The starting design is an 88-residue helical minibinder that sits against PdeM, a ligase-associated DNA damage response endonuclease from Bacteroidota.

Starting binder: QYENSEELLRRVVKILEKDGSKEAVEVYKGQLESDDQEVDIEEGEMFAAMGREALFEAIKEGKSEKVINALFDLINYFEDFTEEKRRQ

Target: MTHSLDLAGESVEFHPWGGLYWPAQSTLLLSDLHLGKVMHFRKYGAAVPREALLRNFDRLSRICTQFQPRTLCFLGDLFHSHVNREWDLFEKWARETGSRLQLIVGNHDIISPLRYEALGFELFQHLETGPFRLTHHPEKSPGRFNIAGHIHPAVRLGGAGRQTLRLPCFHLRANQLILPAFGAFTGTHALDPEPGDQFFALTGDAVVPLAVEQTGPTP

Here is the predicted structure of the unmutated complex.
Amino acid sequence: MTHSLDLAGESVEFHPWGGLYWPAQSTLLLSDLHLGKVMHFRKYGAAVPREALLRNFDRLSRICTQFQPRTLCFLGDLFHSHVNREWDLFEKWARETGSRLQLIVGNHDIISPLRYEALGFELFQHLETGPFRLTHHPEKSPGRFNIAGHIHPAVRLGGAGRQTLRLPCFHLRANQLILPAFGAFTGTHALDPEPGDQFFALTGDAVVPLAVEQTGPTP
Amino acid sequence: QYENSEELLRRVVKILEKDGSKEAVEVYKGQLESDDQEVDIEEGEMFAAMGREALFEAIKEGKSEKVINALFDLINYFEDFTEEKRRQ
Repeated sequence: MTHSLDLAGESVEFHPWGGLYWPAQSTLLLSDLHLGKVMHFRKYGAAVPREALLRNFDRLSRICTQFQPRTLCFLGDLFHSHVNREWDLFEKWARETGSRLQLIVGNHDIISPLRYEALGFELFQHLETGPFRLTHHPEKSPGRFNIAGHIHPAVRLGGAGRQTLRLPCFHLRANQLILPAFGAFTGTHALDPEPGDQFFALTGDAVVPLAVEQTGPTP
Repeated sequence: QYENSEELLRRVVKILEKDGSKEAVEVYKGQLESDDQEVDIEEGEMFAAMGREALFEAIKEGKSEKVINALFDLINYFEDFTEEKRRQ
């Protein structure tokens, strides 16, 4: 179940897996897939757990089927490691997609730009489109609303007893949105709420707006 | 409050085998049965993420408090573990 809201005068939808859909431009934004991580599990002998390997591509295919975007833009850190079997799967997926493919290059994207360009990707350091400035790292962006990733934001919620739970989340401020990581099994960074922050937690099948109570003096 | 991942996983797997998710249990048992007990950052991130999915499924199915608390312990352990490793 998506969550709809207005950002900088544009209607957008938050998806439970961390995607941001912008209907007016038929554009889907995804951040921090970190493909290549699953092949790291060498202790299991010859085979990586099949569920883990396929999870990212299943999610990617299903979210693209849901929104049918004309444009698919990745906000950096698309592939975490050298070319491997996950790259071969990604390459097959990319050749079969009908979407215009864009990558906002992060400092940690290590696969050659030529490999991406061979799949039809357009590569950018940043991209300004409508009221938005799309970047990998969060930036101060006077005059345009910044949409970024990199942080892998999460919010801590209290559980039973003294336990807490970190949930991936969208982190919204007055002029900035930070997307959660889209990639399955990615790490998170728990953020401390500040006045004016809004968090939209991901529960796997829903986007849950959280009330961030003001703890300071009332204005 | 677990001193190492093996202690935690043995407790969690025992609980989940009786009343928990089969998919998550299979991965955690694989770790326990491995010749290499060391856990790296990526594995820790996977264990935490799988635990989070199992937790929400358990809540939806109305599983016992024992199951819910075991999954909380597992998630928090590996989230703290991965955060500590990133500092090194």

The binder's third helix lays Met46, Ala49 and Met50 against target Phe185, and Phe56 against target Leu165, Leu167 and Thr203. Its fourth helix follows the target strand around Arg166, and glutamates on both helices pair with target lysines and arginines. All structures and binding outcomes here are computed, and none has been checked by experiment. Substitutions always refer to the binder.

Would the E43V, R52V, I75V, R86H mutant bind more weakly than the starting design, or more strongly?

Result: More weakly, by prediction. Binder position 43 loses its salt bridge to target Lys43, position 52 its hydrogen bond to the target's Arg166 backbone, and position 75 most of its contact with target Leu165. His86 makes no lasting contact. The valines are probably too short, though no single substitution can be blamed.

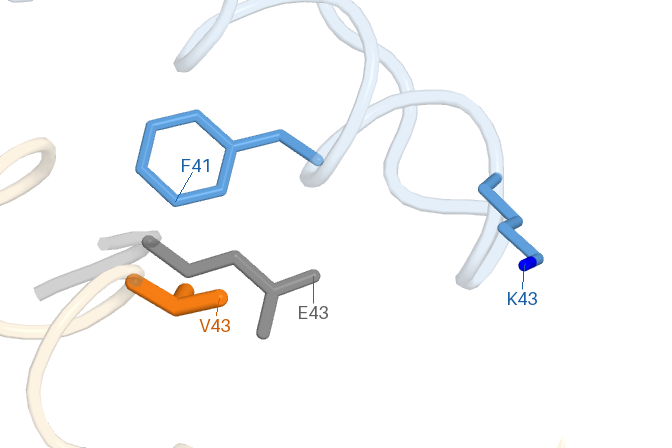
E43V near target Phe41 and Lys43, with the old side chain gray, the new one orange and target residues blue. Each close-up shows one of several predicted models, with close polar atoms joined by dashes; a bond that most other predictions lack is treated as absent in the text.

Does the D40L, E45L, E83K mutant retain, exceed or fall short of the starting design's binding?

Result: It is predicted to fall far short. Binder Asp40 normally hydrogen-bonds to target His40, while binder Glu45 pairs with target Lys37 and binder Glu83 with target Arg156 and Arg166. The mutant cannot be placed reliably, plausibly because it strips acids from a basic surface and adds a repelling lysine.

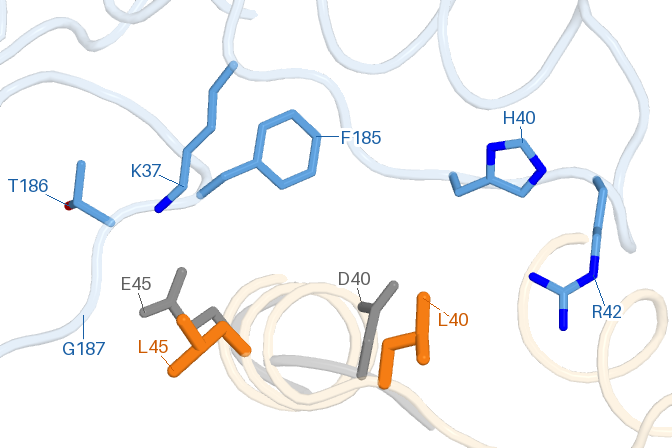
E45L and D40L, with target Lys37, His40 and Gly187.

Up, down or flat: where does binding go after E43L and E53W?

Result: Flat, as modelled, so the starting design remains the current lead. Salt bridges to target Lys43, Arg55 and Arg59 disappear, and binder Leu43 finds no steady partner. Binder Trp53, however, rests against target Arg59 and Gly204, and that packing may offset the losses.

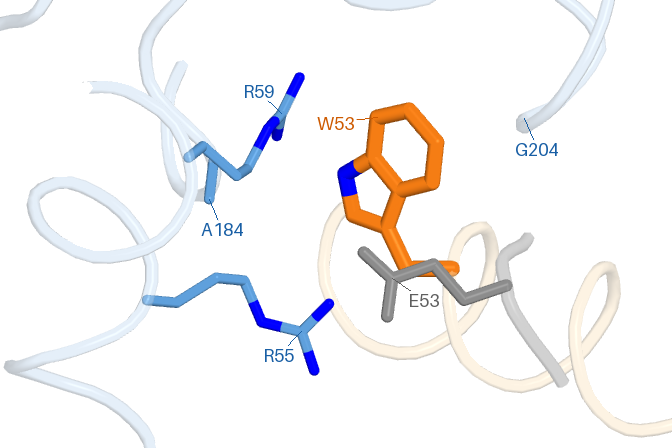
E53W, with target Arg55, Arg59 and Gly204.

Do G30Q, S34D, E43N and M46F improve binding?

Result: No, they worsen predicted binding. Binder Gln30 reaches target Ala47, and binder Phe46 adds contact with target Val48. But target Lys43 loses its salt bridge to binder position 43, its backbone hydrogen bond with binder Glu38 and its faint contact with position 34. The previous mutant tolerates similar losses, so the contacts leave this decline unexplained.

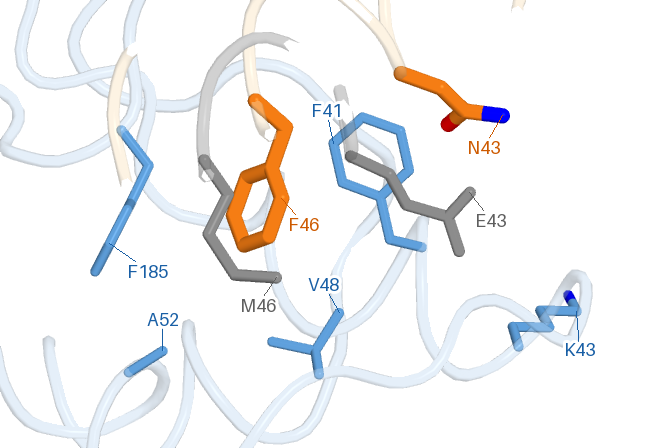
M46F and E43N, with target Phe41, Lys43, Val48 and Phe185.

Should you prioritize M50V with F56I when choosing binders to make?

Result: No, expected binding falls. Binder Val50 still meets target Phe185, but binder Ile56 keeps only target Thr203, giving up Leu165 and Leu167. Binder Phe72 also leaves target Leu165. The aromatic ring at 56 seems to span this hydrophobic patch better than a compact, branched chain.

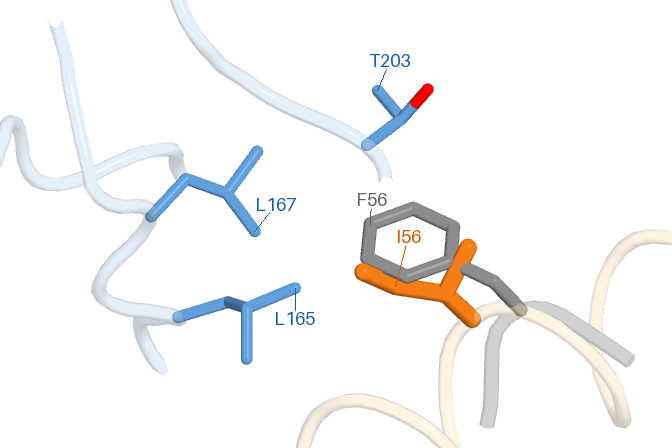
F56I, with target Leu165, Leu167 and Thr203.

What do M46F and E83D do to affinity?

Result: They raise predicted affinity, and this mutant becomes the current lead. Binder Phe46 touches target Phe41 and Phe185, as methionine does, while binder Asp83 keeps the salt bridge to target Arg166 and drops Arg156. A ring may fit well between aromatic neighbours, but M46F also appears in a weaker mutant, so the credit is uncertain.

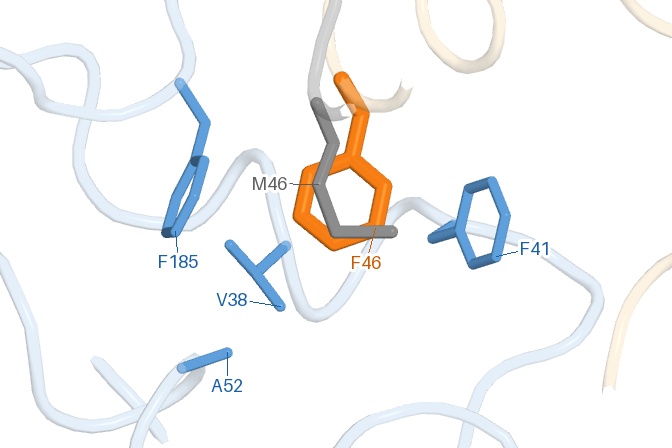
M46F, with target Phe41 and Phe185.

Would the A49W, E53D, F56T, N76W mutant bind more weakly than the current lead, or more strongly?

Result: Far more weakly, the prediction says. No trustworthy bound arrangement emerges. In the lead, binder Ala49 lies against target Phe185 and binder Asn76 grazes target Thr164, so tryptophans may crowd both sites. The shorter Asp53 and Thr56 could also fail to reach the target's arginines and leucines, respectively.

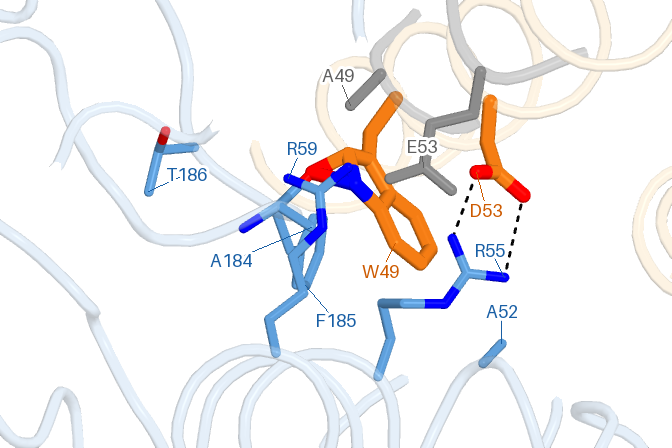
A49W and E53D, with target Arg55, Arg59 and Phe185.

Does the F46S, E79D mutant retain, exceed or fall short of the current lead's binding?

Result: It retains it, as computed, and the lead stays unchanged. Binder Ser46 still touches target Phe41 and Phe185 and hydrogen-bonds to the latter's backbone, perhaps compensating for the missing ring. Binder Asp79 preserves the salt bridge to target Arg166.

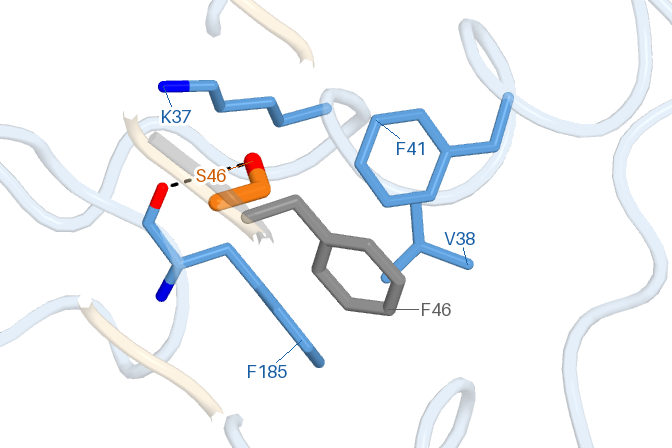
F46S, with target Phe41 and Phe185.

Is binding up, down or flat after R52S and E53S?

Result: Sharply down, by prediction. In the lead, binder Arg52 bonds to the target's Arg166 backbone and lies against Pro168, while binder Glu53 pairs with target Arg55 and Arg59. Serines probably cannot bridge those distances, though the mutant has no dependable placement to confirm it.

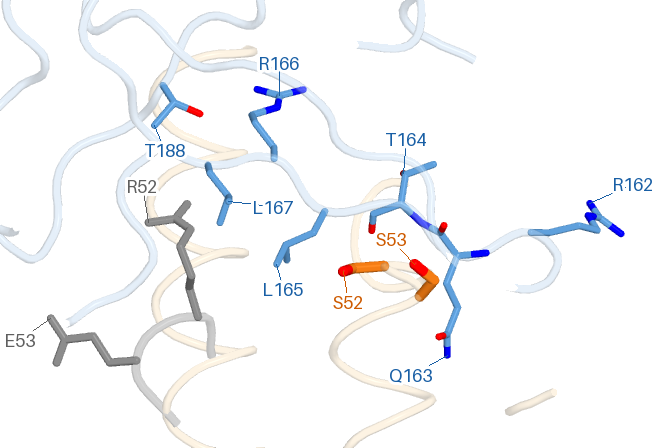
R52S and E53S laid onto the current lead's pose, with target Leu165, Arg166 and Leu167.

Do V27I and Q31I improve binding?

Result: No, modelled binding is much worse. Binder Ile27 keeps valine's contact with target Pro49, and position 31 loses only a glancing touch on target Lys43. Farther away, the bonds from binder Glu42 and Glu45 to target His80 and Lys37 vanish. The local changes hardly explain so large a fall, but the binder may have shifted.

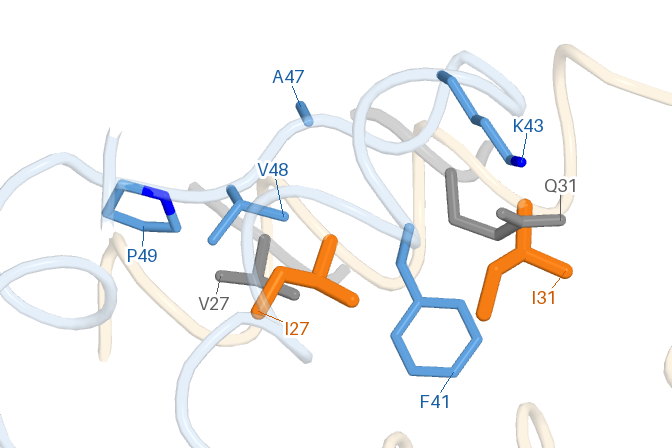
V27I and Q31I, with target Lys43 and Pro49.

Does a mutant carrying E26F, E53W and E79D deserve priority?

Result: No, predicted binding falls. Binder Phe26 meets target Pro49, as glutamate does. Binder Trp53 and Asp79 still touch target Arg55 and Arg166, respectively, but without the former salt bridges. Both substitutions appear in earlier neutral mutants, so the cost may come from Phe26 or from the combination.

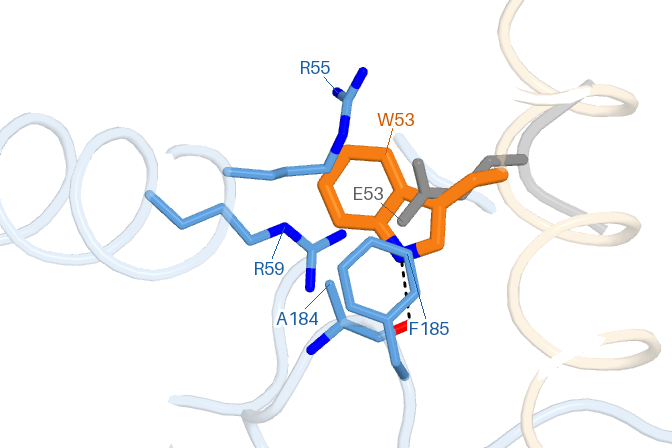
E53W, with target Arg55, Arg59 and Phe185.

What do L9M, E26Q, F72I and E79N do to affinity?

Result: They raise computed affinity, and all four enter the current lead. Binder Gln26 keeps target Pro49 and gains a hydrogen bond to the target's Ala47 backbone. An amide can donate such a bond where a carboxylate cannot. This may help outweigh binder Ile72 losing target Leu165 and binder Asn79 losing the salt bridge to target Arg166. Binder position 9 has no steady contact either way.

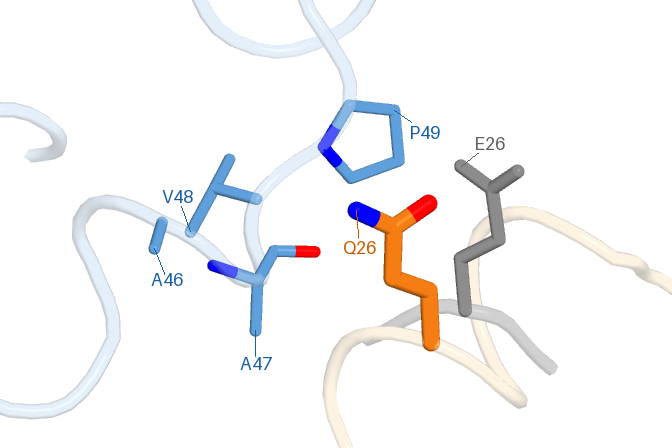
E26Q, with target Ala47 and Pro49.

Would the L8I, A49G, E53L mutant bind more weakly than the current lead, or more strongly?

Result: More strongly, by prediction, making it the current lead. Binder Leu53 trades salt bridges for packing against target Arg55 and Phe185. Binder Gly49 only brushes that ring, possibly leaving room for the leucine. Binder Ile8 makes no lasting contact, while binder Glu23 regains a hydrogen bond to the target's Ala52 backbone. The individual contributions cannot be separated.

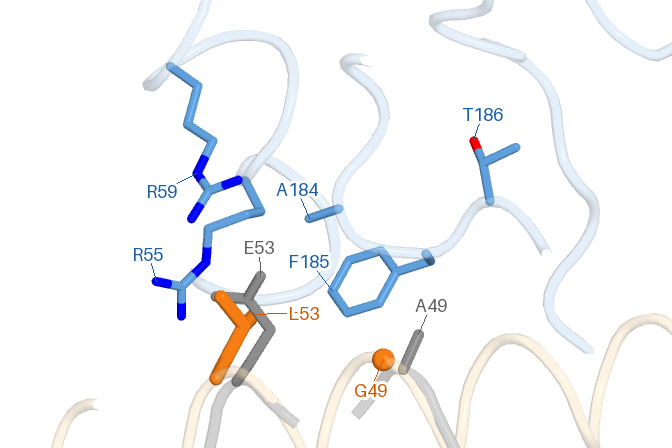
E53L and A49G, with target Arg55, Arg59 and Phe185.

Does the E45W, R52A, F56M mutant retain, exceed or fall short of the current lead's binding?

Result: It is expected to fall far short. Binder Trp45 lies on target Thr186 and Gly187 but cannot pair with Lys37. Binder Ala52 loses arginine's hold on target Pro168 and the Ala184 backbone, and binder Met56 leaves target Leu167 and Thr203. Removing these anchors together probably costs more than the tryptophan returns.

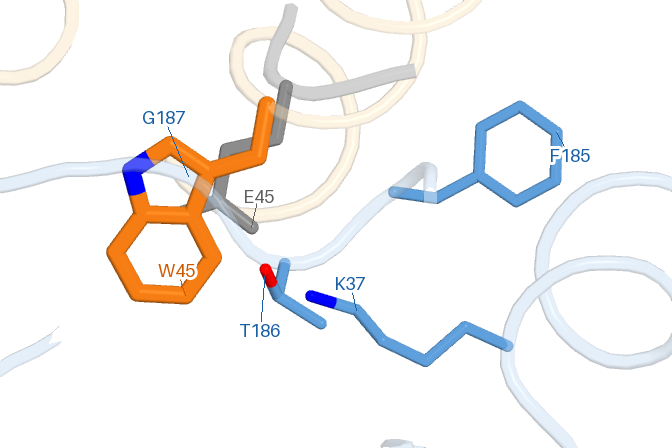
E45W, with target Lys37, Thr186 and Gly187.

Up, down or flat: how does binding move with R52Y, N76T and D83T?

Result: Down, as modelled. Binder Tyr52 keeps target Pro168 and bonds to the backbone of target Arg166 instead of Ala184. Binder Thr76 preserves the hydrogen bond to target Thr164. Binder Thr83 loses the salt bridge to target Arg166, a likely but unproven cause.

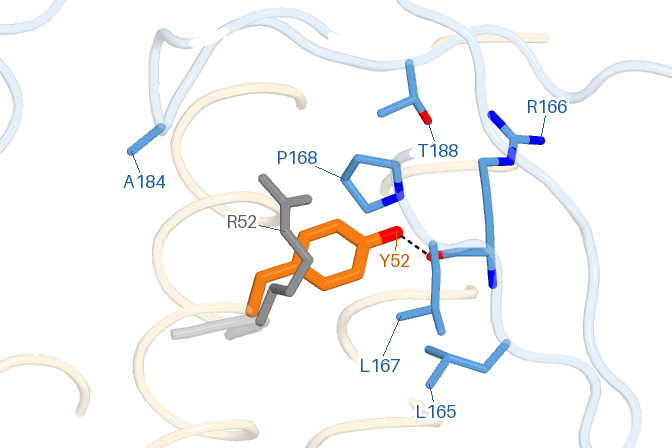
R52Y, with target Arg166, Pro168 and Ala184.

The best design overall carries L8I, L9M, E26Q, M46F, A49G, E53L, F72I, E79N and E83D. Its interface is confidently modelled, and its predicted binding is far better than the starting design's.

Final binder: QYENSEEIMRRVVKILEKDGSKEAVQVYKGQLESDDQEVDIEEGEFFAGMGRLALFEAIKEGKSEKVINALIDLINYFNDFTDEKRRQ

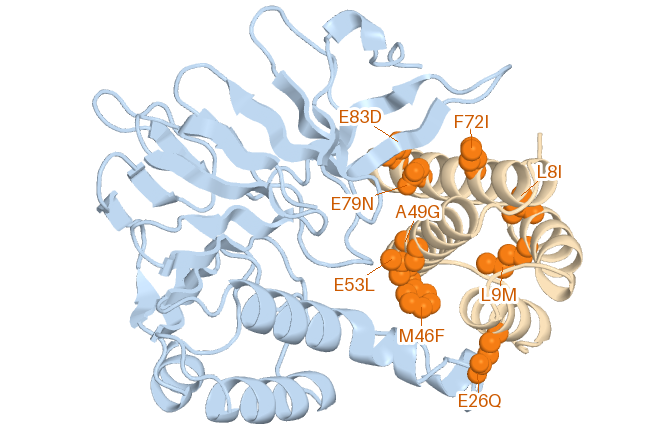
The final complex, with the target pale blue, the binder pale orange and side chains that differ from the start as orange spheres.

The predictions favor a binder with a hydrophobic centre and polar anchors around it, although every substitution here is judged alongside others. Binder Phe46, Met50 and Leu53 cover target Phe185, with a small residue at 49, and serine also appears tolerable at 46. Binder Leu55, Phe56 and Ile75 cover target Leu165 and Leu167.

Around that centre, they favor acids at binder positions 43, 45 and 83, facing target Lys43, Lys37 and Arg166, while the charges at 53 and 79 appear dispensable. Binder Gln26, Arg52 and Asn76 supply hydrogen bonds to the target's backbone. The predictions argue against combinations that shorten binder Arg52, replace Phe56, remove the acids at 45 and 83, put tryptophans at 49 and 76, or pair isoleucines at 27 and 31.